# Fitting a minibinder to a Kryptonia FMN-binding domain protein

The site on this FMN-binding domain-containing protein from Candidatus Kryptonia is chemically mixed. A helix rich in leucine and isoleucine lies near strands and a loop that present backbone groups, hydroxyls and charges. A binder has to cover the greasy parts without leaving buried polar groups unpaired.

The target sequence: MINLLLLILFLLIQGKKPEQVLSEIYPNAKIEIKNIVISDSQAEKVKELSGVKVETKLITFYIVKVNSKVKAYAYVDIHVVRTHPEVVLYVLNERGEIELIQILSFKEPPEYKADENWLNYLKGKTLGKDLLKLRKDVPNMTGATLTARAITDNARKVIALWKIIFEEGK

The starting binder, 77 residues in four helices: SAFKAQLDALISVAKEVPGKDSDLTKAIREEIREIERRGGDPEASAQDLAQIAQFVVNIAKESGNDEALERFIRALQ

Computed backbone of the complex, before any changes:
Amino acid sequence: MINLLLLILFLLIQGKKPEQVLSEIYPNAKIEIKNIVISDSQAEKVKELSGVKVETKLITFYIVKVNSKVKAYAYVDIHVVRTHPEVVLYVLNERGEIELIQILSFKEPPEYKADENWLNYLKGKTLGKDLLKLRKDVPNMTGATLTARAITDNARKVIALWKIIFEEGK
Amino acid sequence: SAFKAQLDALISVAKEVPGKDSDLTKAIREEIREIERRGGDPEASAQDLAQIAQFVVNIAKESGNDEALERFIRALQ
Repeated sequence: MINLLLLILFLLIQGKKPEQVLSEIYPNAKIEIKNIVISDSQAEKVKELSGVKVETKLITFYIVKVNSKVKAYAYVDIHVVRTHPEVVLYVLNERGEIELIQILSFKEPPEYKADENWLNYLKGKTLGKDLLKLRKDVPNMTGATLTARAITDNARKVIALWKIIFEEGK
Repeated sequence: SAFKAQLDALISVAKEVPGKDSDLTKAIREEIREIERRGGDPEASAQDLAQIAQFVVNIAKESGNDEALERFIRALQ
């Protein structure tokens, strides 16, 4: 059984913090944390756009700024794969396209972990005519279908959240 | 129970970090009440609470209240 204490300690104490990872990817960047409470209407629209239910209306994005310009938006997702949590960083460029997906922590056996080549297949994708659906737009990973489904679903969710919060708010 | 203790710890941090009556604190309490109302599977509730915990931690980082975060971390250990 996964408990909240282990997940919180994960975020606070173990592994690399999201800010550290983002600073390695974007040297000399300022990382801003934006905490957003979305409405029920916005949550429903995210589900319409992504096909994925929003678990909570409390949303945090990391905004990456270089020379006062927004270069990226990042989101940290925490989900249970089988019985243990996975922590995944989703990085979108300024146009809402996937720049990077990085696993920050993975507690299941290694054979269930997404490999870098599969994750790179998602790079450049966004929500348009392509829906980022497993087996339609993204090939499945042999032996890691649960992980592939979770990452693909959450990538769609993250892009939809970005659209509602930042694209509409321009 | 361990779930209730974790929930109480999260509520305690949520009150301390953004201030007792901030709009963010009210939003956090409402989300927690929604989880309690669903009365669902403890594992599903733990995942939802982990997302709320991430939100609370990020508010603390944004406010620069490192002492409250350190006390919370020690309390969870």

Nothing here is measured in the lab; structures and outcomes alike are computed predictions. Each mutant is made from the best design so far, the working design, and compared with it.

## 1. E31L

Binder E31, on helix 2, hydrogen-bonds to target T56 and the K57 backbone, forms a salt bridge with K57 and rests against L58. Think of E31L as a large downgrade to predicted binding. No reliable complex emerges, probably because leucine can make none of those polar interactions. The starting design stays.

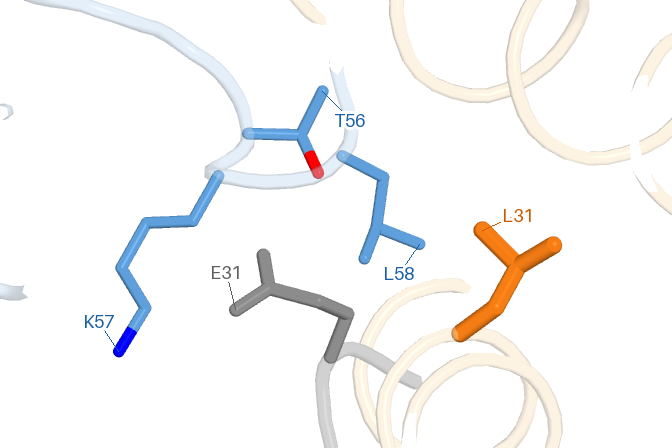
E31L overlaid on the earlier pose near target T56, K57 and L58, with the old side chain gray, the new one orange and target residues blue. Dashes in these pictures mark polar contacts in a single prediction; only those that persist from model to model count as bonds in the text.

## 2. A27Y, E62Y and I73V

Binder A27 sits against target V37, E62 grazes target I33 and N35, and I73 leans on target I13. The predicted outcome is a large loss of affinity, and the mutant is dropped. With no dependable pose, I can only guess that a new tyrosine crowds the strands.

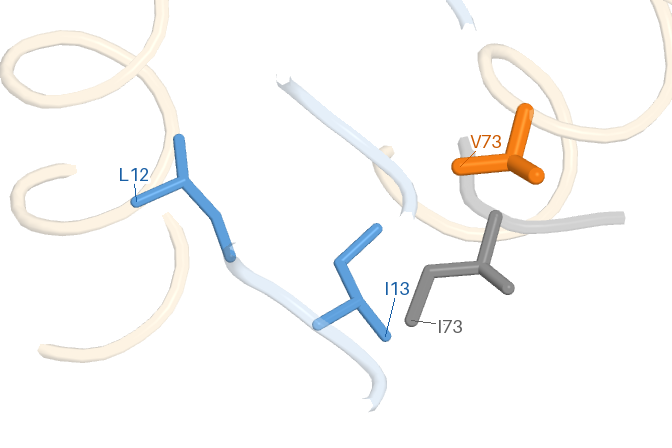
I73V beside target L12 and I13.

## 3. L10E, I73M and L76F

Binder L10 has no lasting target contact, while I73 and L76, on helix 4, meet target I13 and, faintly, L5. Here the substitutions sharply lower predicted binding and are discarded. The binder finds no convincing placement. A new charge or altered hydrophobic packing could be responsible.

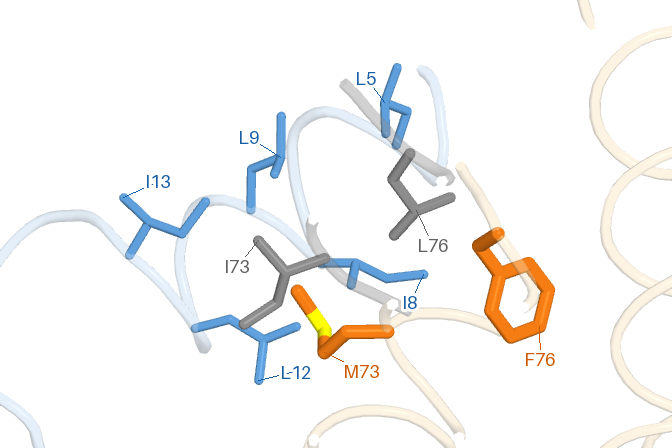
L76F and I73M overlaid on the earlier pose, along target L5, L9 and I13.

## 4. I52Y, Q54W and K61F

On binder helix 3, I52 contacts target L58, Q54 hydrogen-bonds to the target V76 backbone, and K61 pairs with target E19. The three aromatics greatly weaken modelled binding and are not kept. The pose is unresolved, but adding so much bulk while removing a salt bridge is a plausible cause.

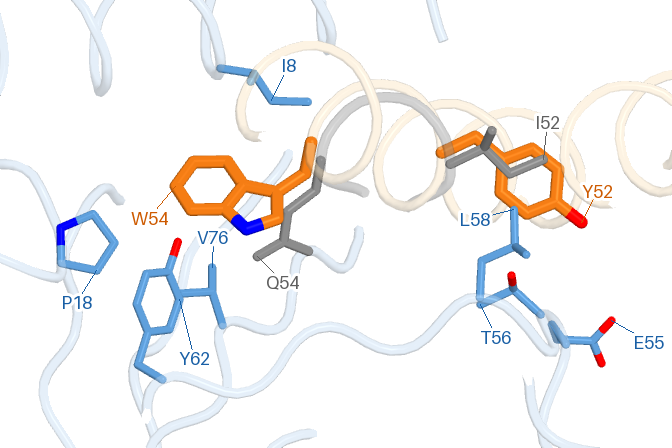
Q54W and I52Y among target L58, Y62 and V76.

## 5. Q6K, I52L and E62L

Binder Q6 hydrogen-bonds to target N3 and lies on L5. I52 meets target L58, and E62 skims target I33 and N35. The calculations indicate that this set strongly disfavors complex formation, so it is set aside. No trustworthy pose remains to say why, although lysine may suit the oily target helix poorly.

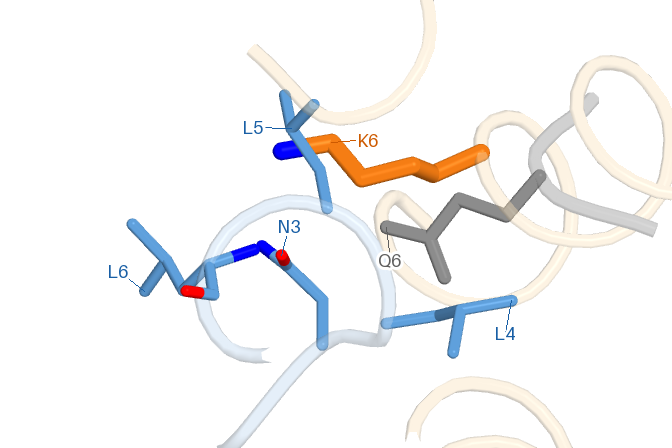
Q6K overlaid on the earlier pose, near target N3, L4, L5 and L6.

## 6. Q54H

Binder Q54 lies against target V76 and hydrogen-bonds to its backbone. With Q54H, predicted affinity roughly matches the working design. Histidine stays against V76 and bonds to target Y62 instead, while binder Q51 picks up the V76 backbone. One polar arrangement seems to replace another of similar worth, and glutamine is retained.

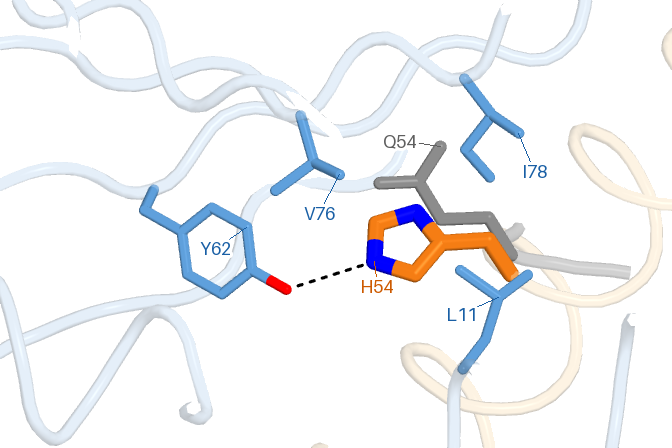
Q54H with target Y62, V76 and I78.

## 7. A46Q

Binder A46, early in helix 3, only brushes target L4. Think of A46Q as an upgrade to predicted binding; this mutant becomes the working design. Glutamine itself just grazes target N3 and L4, which explains little. Elsewhere, binder A50 now meets target I78 and E62 meets target I33, so the benefit may come from a small reseating.

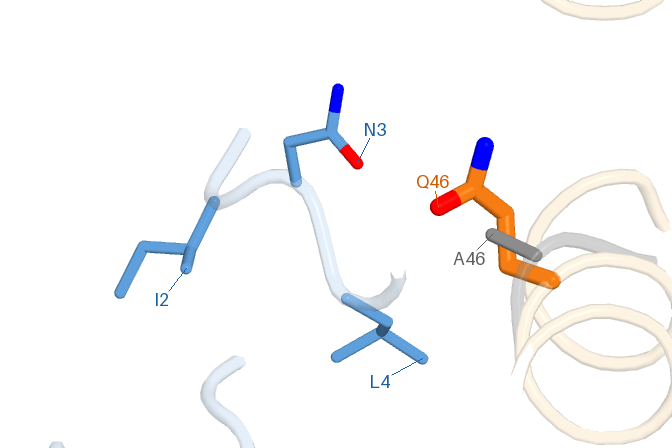
A46Q beside target I2, N3 and L4.

## 8. E31Y, D48E and Q51D

Binder E31 lies along target T56 to L58, paired with K57. D48 and Q51 lightly touch target E55 and T56, and Q51 also Y75. The prediction is a steep loss of affinity, and the mutant is rejected. No credible complex forms. Losing E31 is a suspect, as is putting another acid near target E55.

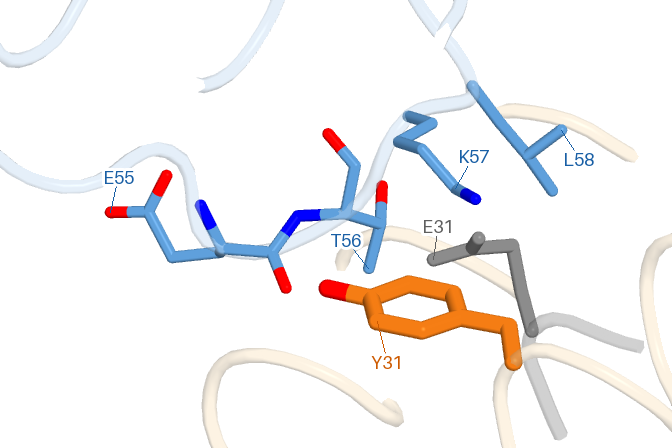
E31Y overlaid on the earlier pose, next to target E55 through L58.

## 9. E31L

This substitution now comes on the A46Q background, where binder E31 still lies on target T56 to L58 and pairs with K57. Here E31L again lowers predicted binding drastically and is discarded. The pose is once more undefined, reinforcing the inference that this spot needs polar chemistry.

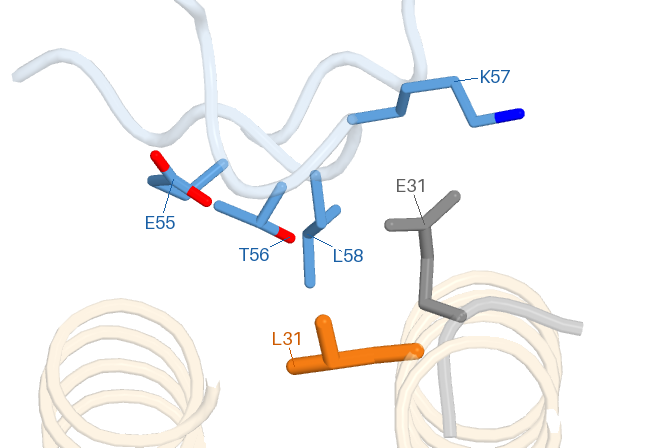
E31L against target E55, T56, K57 and L58.

## 10. I28R, Q51Y and Q77V

All three binder residues make only glancing contacts: I28 with target L58, Q51 with target E55, T56 and Y75, and Q77 with target F10. Together the substitutions severely weaken computed binding, and none is kept. There is no settled pose to inspect, but a light contact need not mean room for arginine or tyrosine.

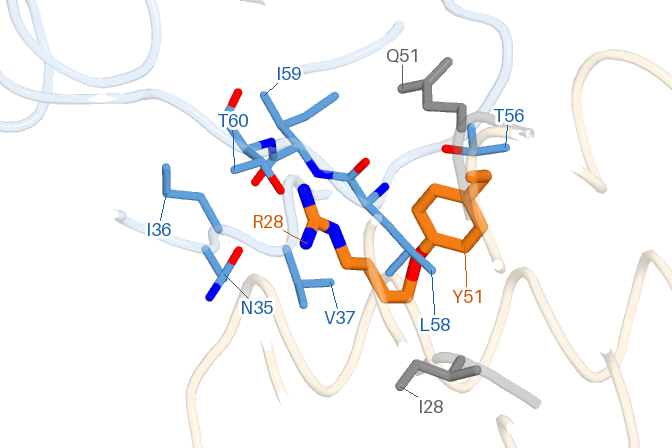
Q51Y and I28R overlaid on the earlier pose, near target V37, T56 and L58.

## 11. A27G, Q46L and D48E

Binder A27 rests on target V37, Q46 grazes target N3 and L4, and D48 just reaches target E55 and T56. The calculations indicate that this combination favors complex formation, and it becomes the working design.

L46 settles on target L4 and V80, the longer E48 lies against target T56, and G27 only skims target V37 and L58. Glycine may let helix 2 approach more closely, since binder L24 now meets target N35, but the credit cannot be divided. Binder E31 loses its salt bridge to target K57, so that pairing appears dispensable.

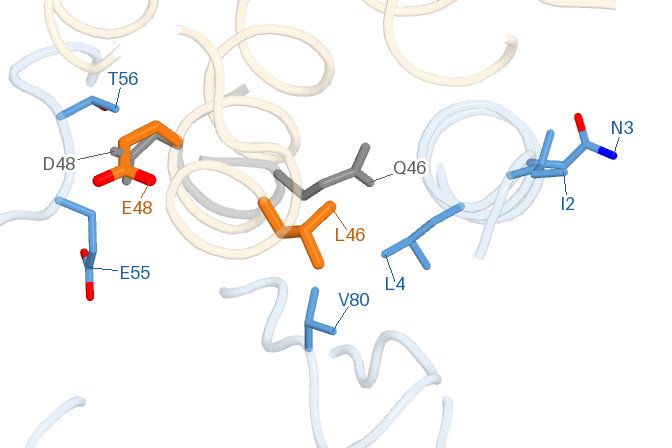
Q46L and D48E with target L4, E55, T56 and V80.

## 12. E43R

Binder E43, on helix 3, has no persistent target contact. With E43R, predicted affinity stays about level, and the working design is unchanged. Arginine also finds no partner, which probably explains why the charge reversal matters so little, even though binder E62 and L69 lose contacts elsewhere.

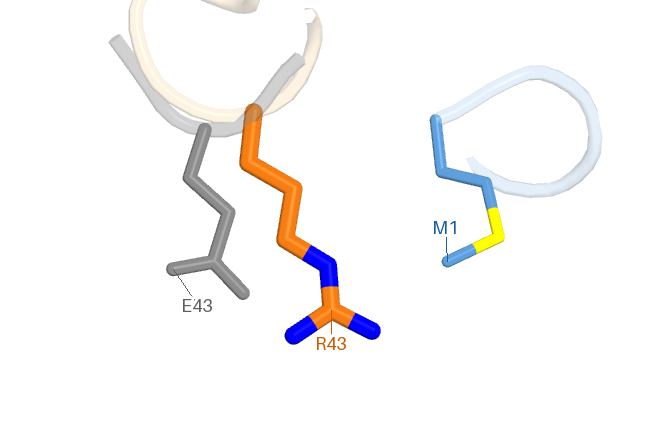
E43R with target M1.

## 13. E31R, I59N and F72V

Binder E31 hydrogen-bonds to the target K57 backbone between T56 and L58, I59 lies on target N35, and F72 on target L9. Think of this trio as a major downgrade to predicted binding, and it is not adopted. No firm pose emerges. Arginine cannot accept a hydrogen bond as glutamate does, though the two losses of hydrophobic bulk may matter too.

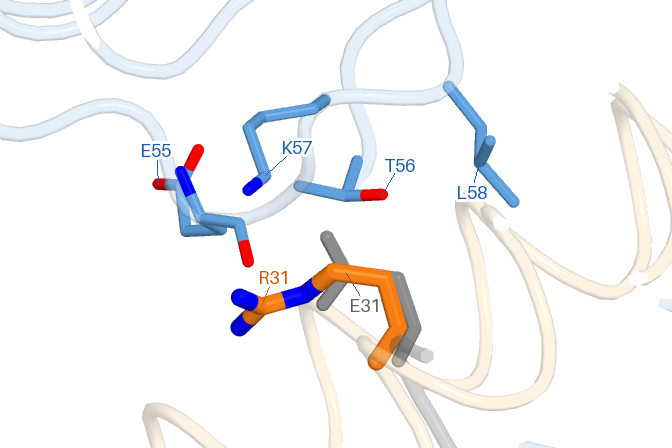
E31R beside target E55, T56, K57 and L58.

## 14. Q6I, L10A and L46Q

Binder Q6 hydrogen-bonds to target N3, L10 makes no regular target contact, and L46 sits on target L4 and V80. The predicted outcome is a gain of affinity, making this the working design.

I6 now covers target M1 and L5, A10 remains out of contact, and the restored Q46 only brushes target M1, L4 and V80. Isoleucine against the greasy N-terminus is an attractive explanation, but no mutant isolates it.

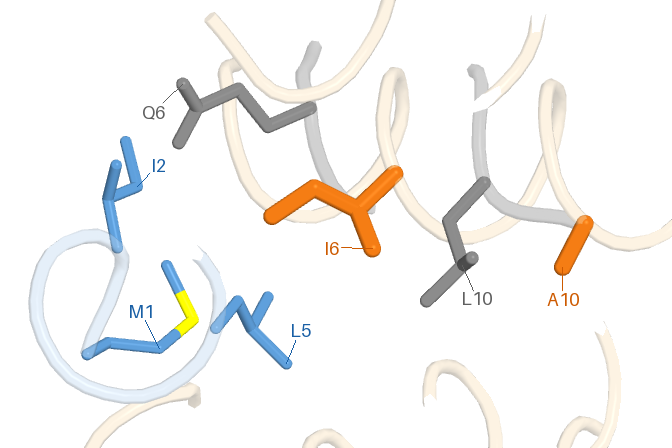
Q6I and L10A near target M1, I2 and L5, with the old binder overlaid on the new pose.

## 15. E48L

Binder E48 lies against target T56. Here E48L lowers predicted binding sharply, so glutamate stays. Leucine makes only marginal contact with target E55 and T56. Binder Q47 also lets go of E55, and Q51 loses hydrogen bonds to E55 and the T56 backbone. I infer that a polar residue at 48 helps hold this network together.

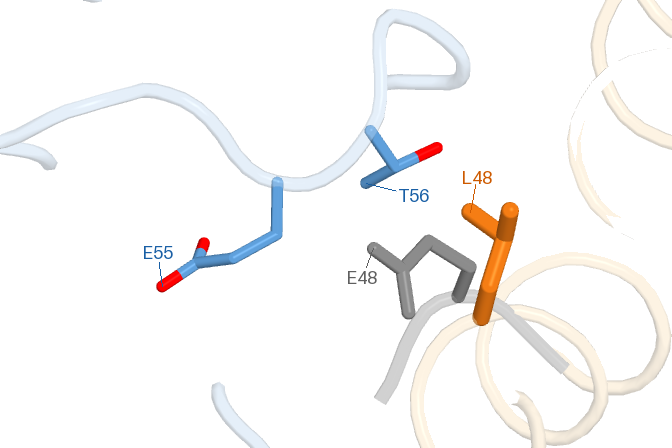
E48L next to target E55 and T56.

## 16. L24F

Binder L24, on helix 2, rests on target N35. L24F weakens predicted binding and is not carried forward. The ring keeps N35 and adds target V37, so the contacts do not explain the loss. Perhaps the extra bulk fits awkwardly against the strand.

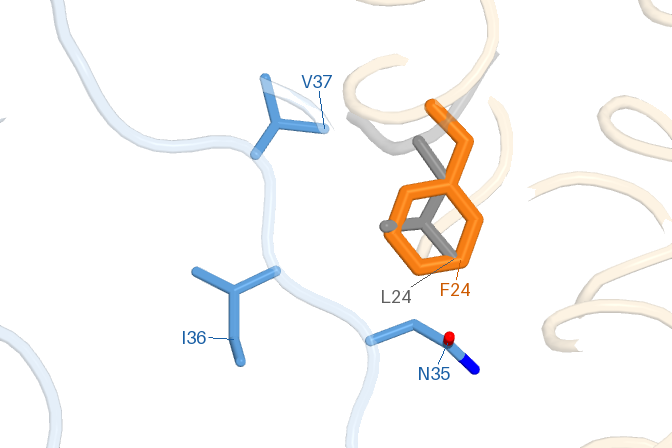
L24F over target N35, I36 and V37.

## 17. D23E, I28V and Q54F

Binder D23 and I28 graze target V37 and L58 respectively, while Q54 hydrogen-bonds to the target V76 backbone and lies on I78. The calculations indicate that these substitutions disfavor complex formation, and they are dropped.

E23 and V28 remain peripheral. F54 covers target V76 and I78 but cannot hydrogen-bond, and binder Q47 and N58 lose their bonds to the target I78 backbone and T60. The added packing may not repay those losses, although phenylalanine is not tested alone.

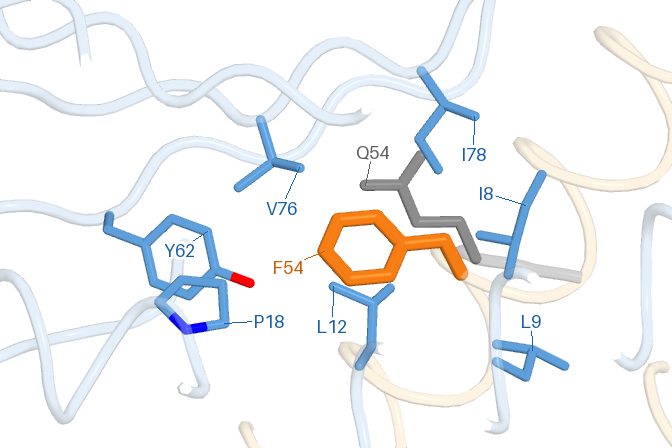
Q54F among target Y62, V76 and I78.

## 18. V57I

Binder V57, on helix 3, sits against target L12. With V57I, predicted affinity falls relative to the working design, so valine stays. Isoleucine contacts target L9 instead, suggesting that one extra carbon is enough to disturb the fit against this helix.

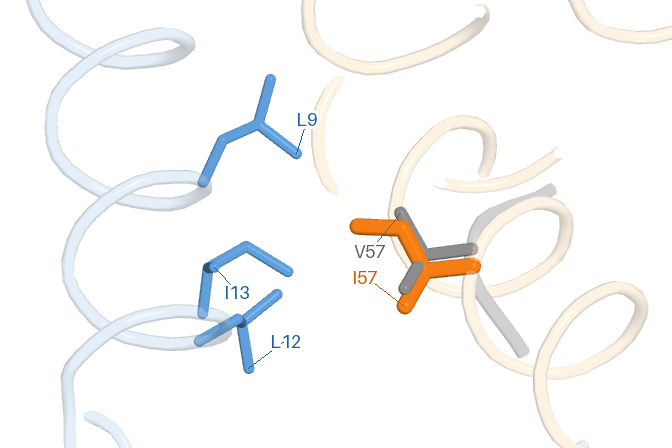
V57I beside target L9, L12 and I13.

## The final design

The best design is mutant 14, which carries Q6I, L10A, A27G, A46Q and D48E. Its modelled interface is confident, and it is predicted to bind far better than the start.

Its sequence: SAFKAILDAAISVAKEVPGKDSDLTKGIREEIREIERRGGDPEASQQELAQIAQFVVNIAKESGNDEALERFIRALQ

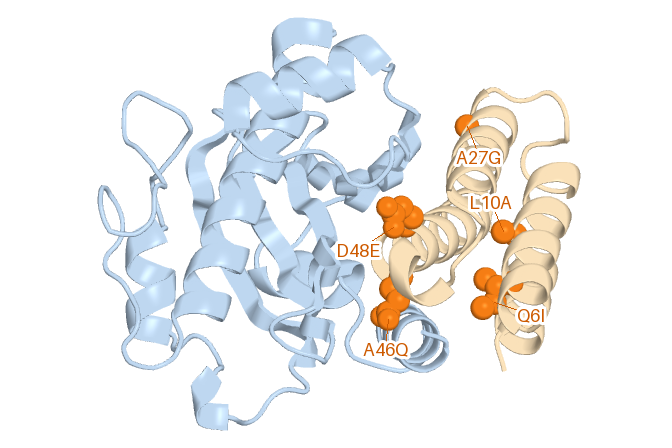
The final complex, with the target pale blue, the binder pale orange and side chains that differ from the start as orange spheres.

## What this target wants

The predictions favor hydrophobic side chains along the target's N-terminal helix. Binder F3, I6, P42 and L49 gather around target M1, V57 meets target L12, and L69 and I73 meet target I13. Across the strands, binder F55 spans target N35 to V37, L58 and I59, though it is never substituted.

Around the target's E55 to K57 loop, they favor polar residues. Glutamates at binder 31 and 48 have the clearest support, with Q47 and Q51 alongside and E30 pairing with target K57. Further along helix 3, the model has Q54 bonding to the target V76 backbone, N58 to target T60 and Y62, and K61 pairing with target E19. Histidine does about as well at 54, glutamine beats alanine at 46, and position 43 accepts either charge tested.

The predictions argue against leucine at binder 31 or 48, and against enlarging L24 to phenylalanine or V57 to isoleucine. Every mutant that adds an aromatic ring of phenylalanine, tyrosine or tryptophan is predicted to bind worse, though most carry other substitutions too. The favored design keeps its polar partners and covers the greasy patches with side chains that just fit.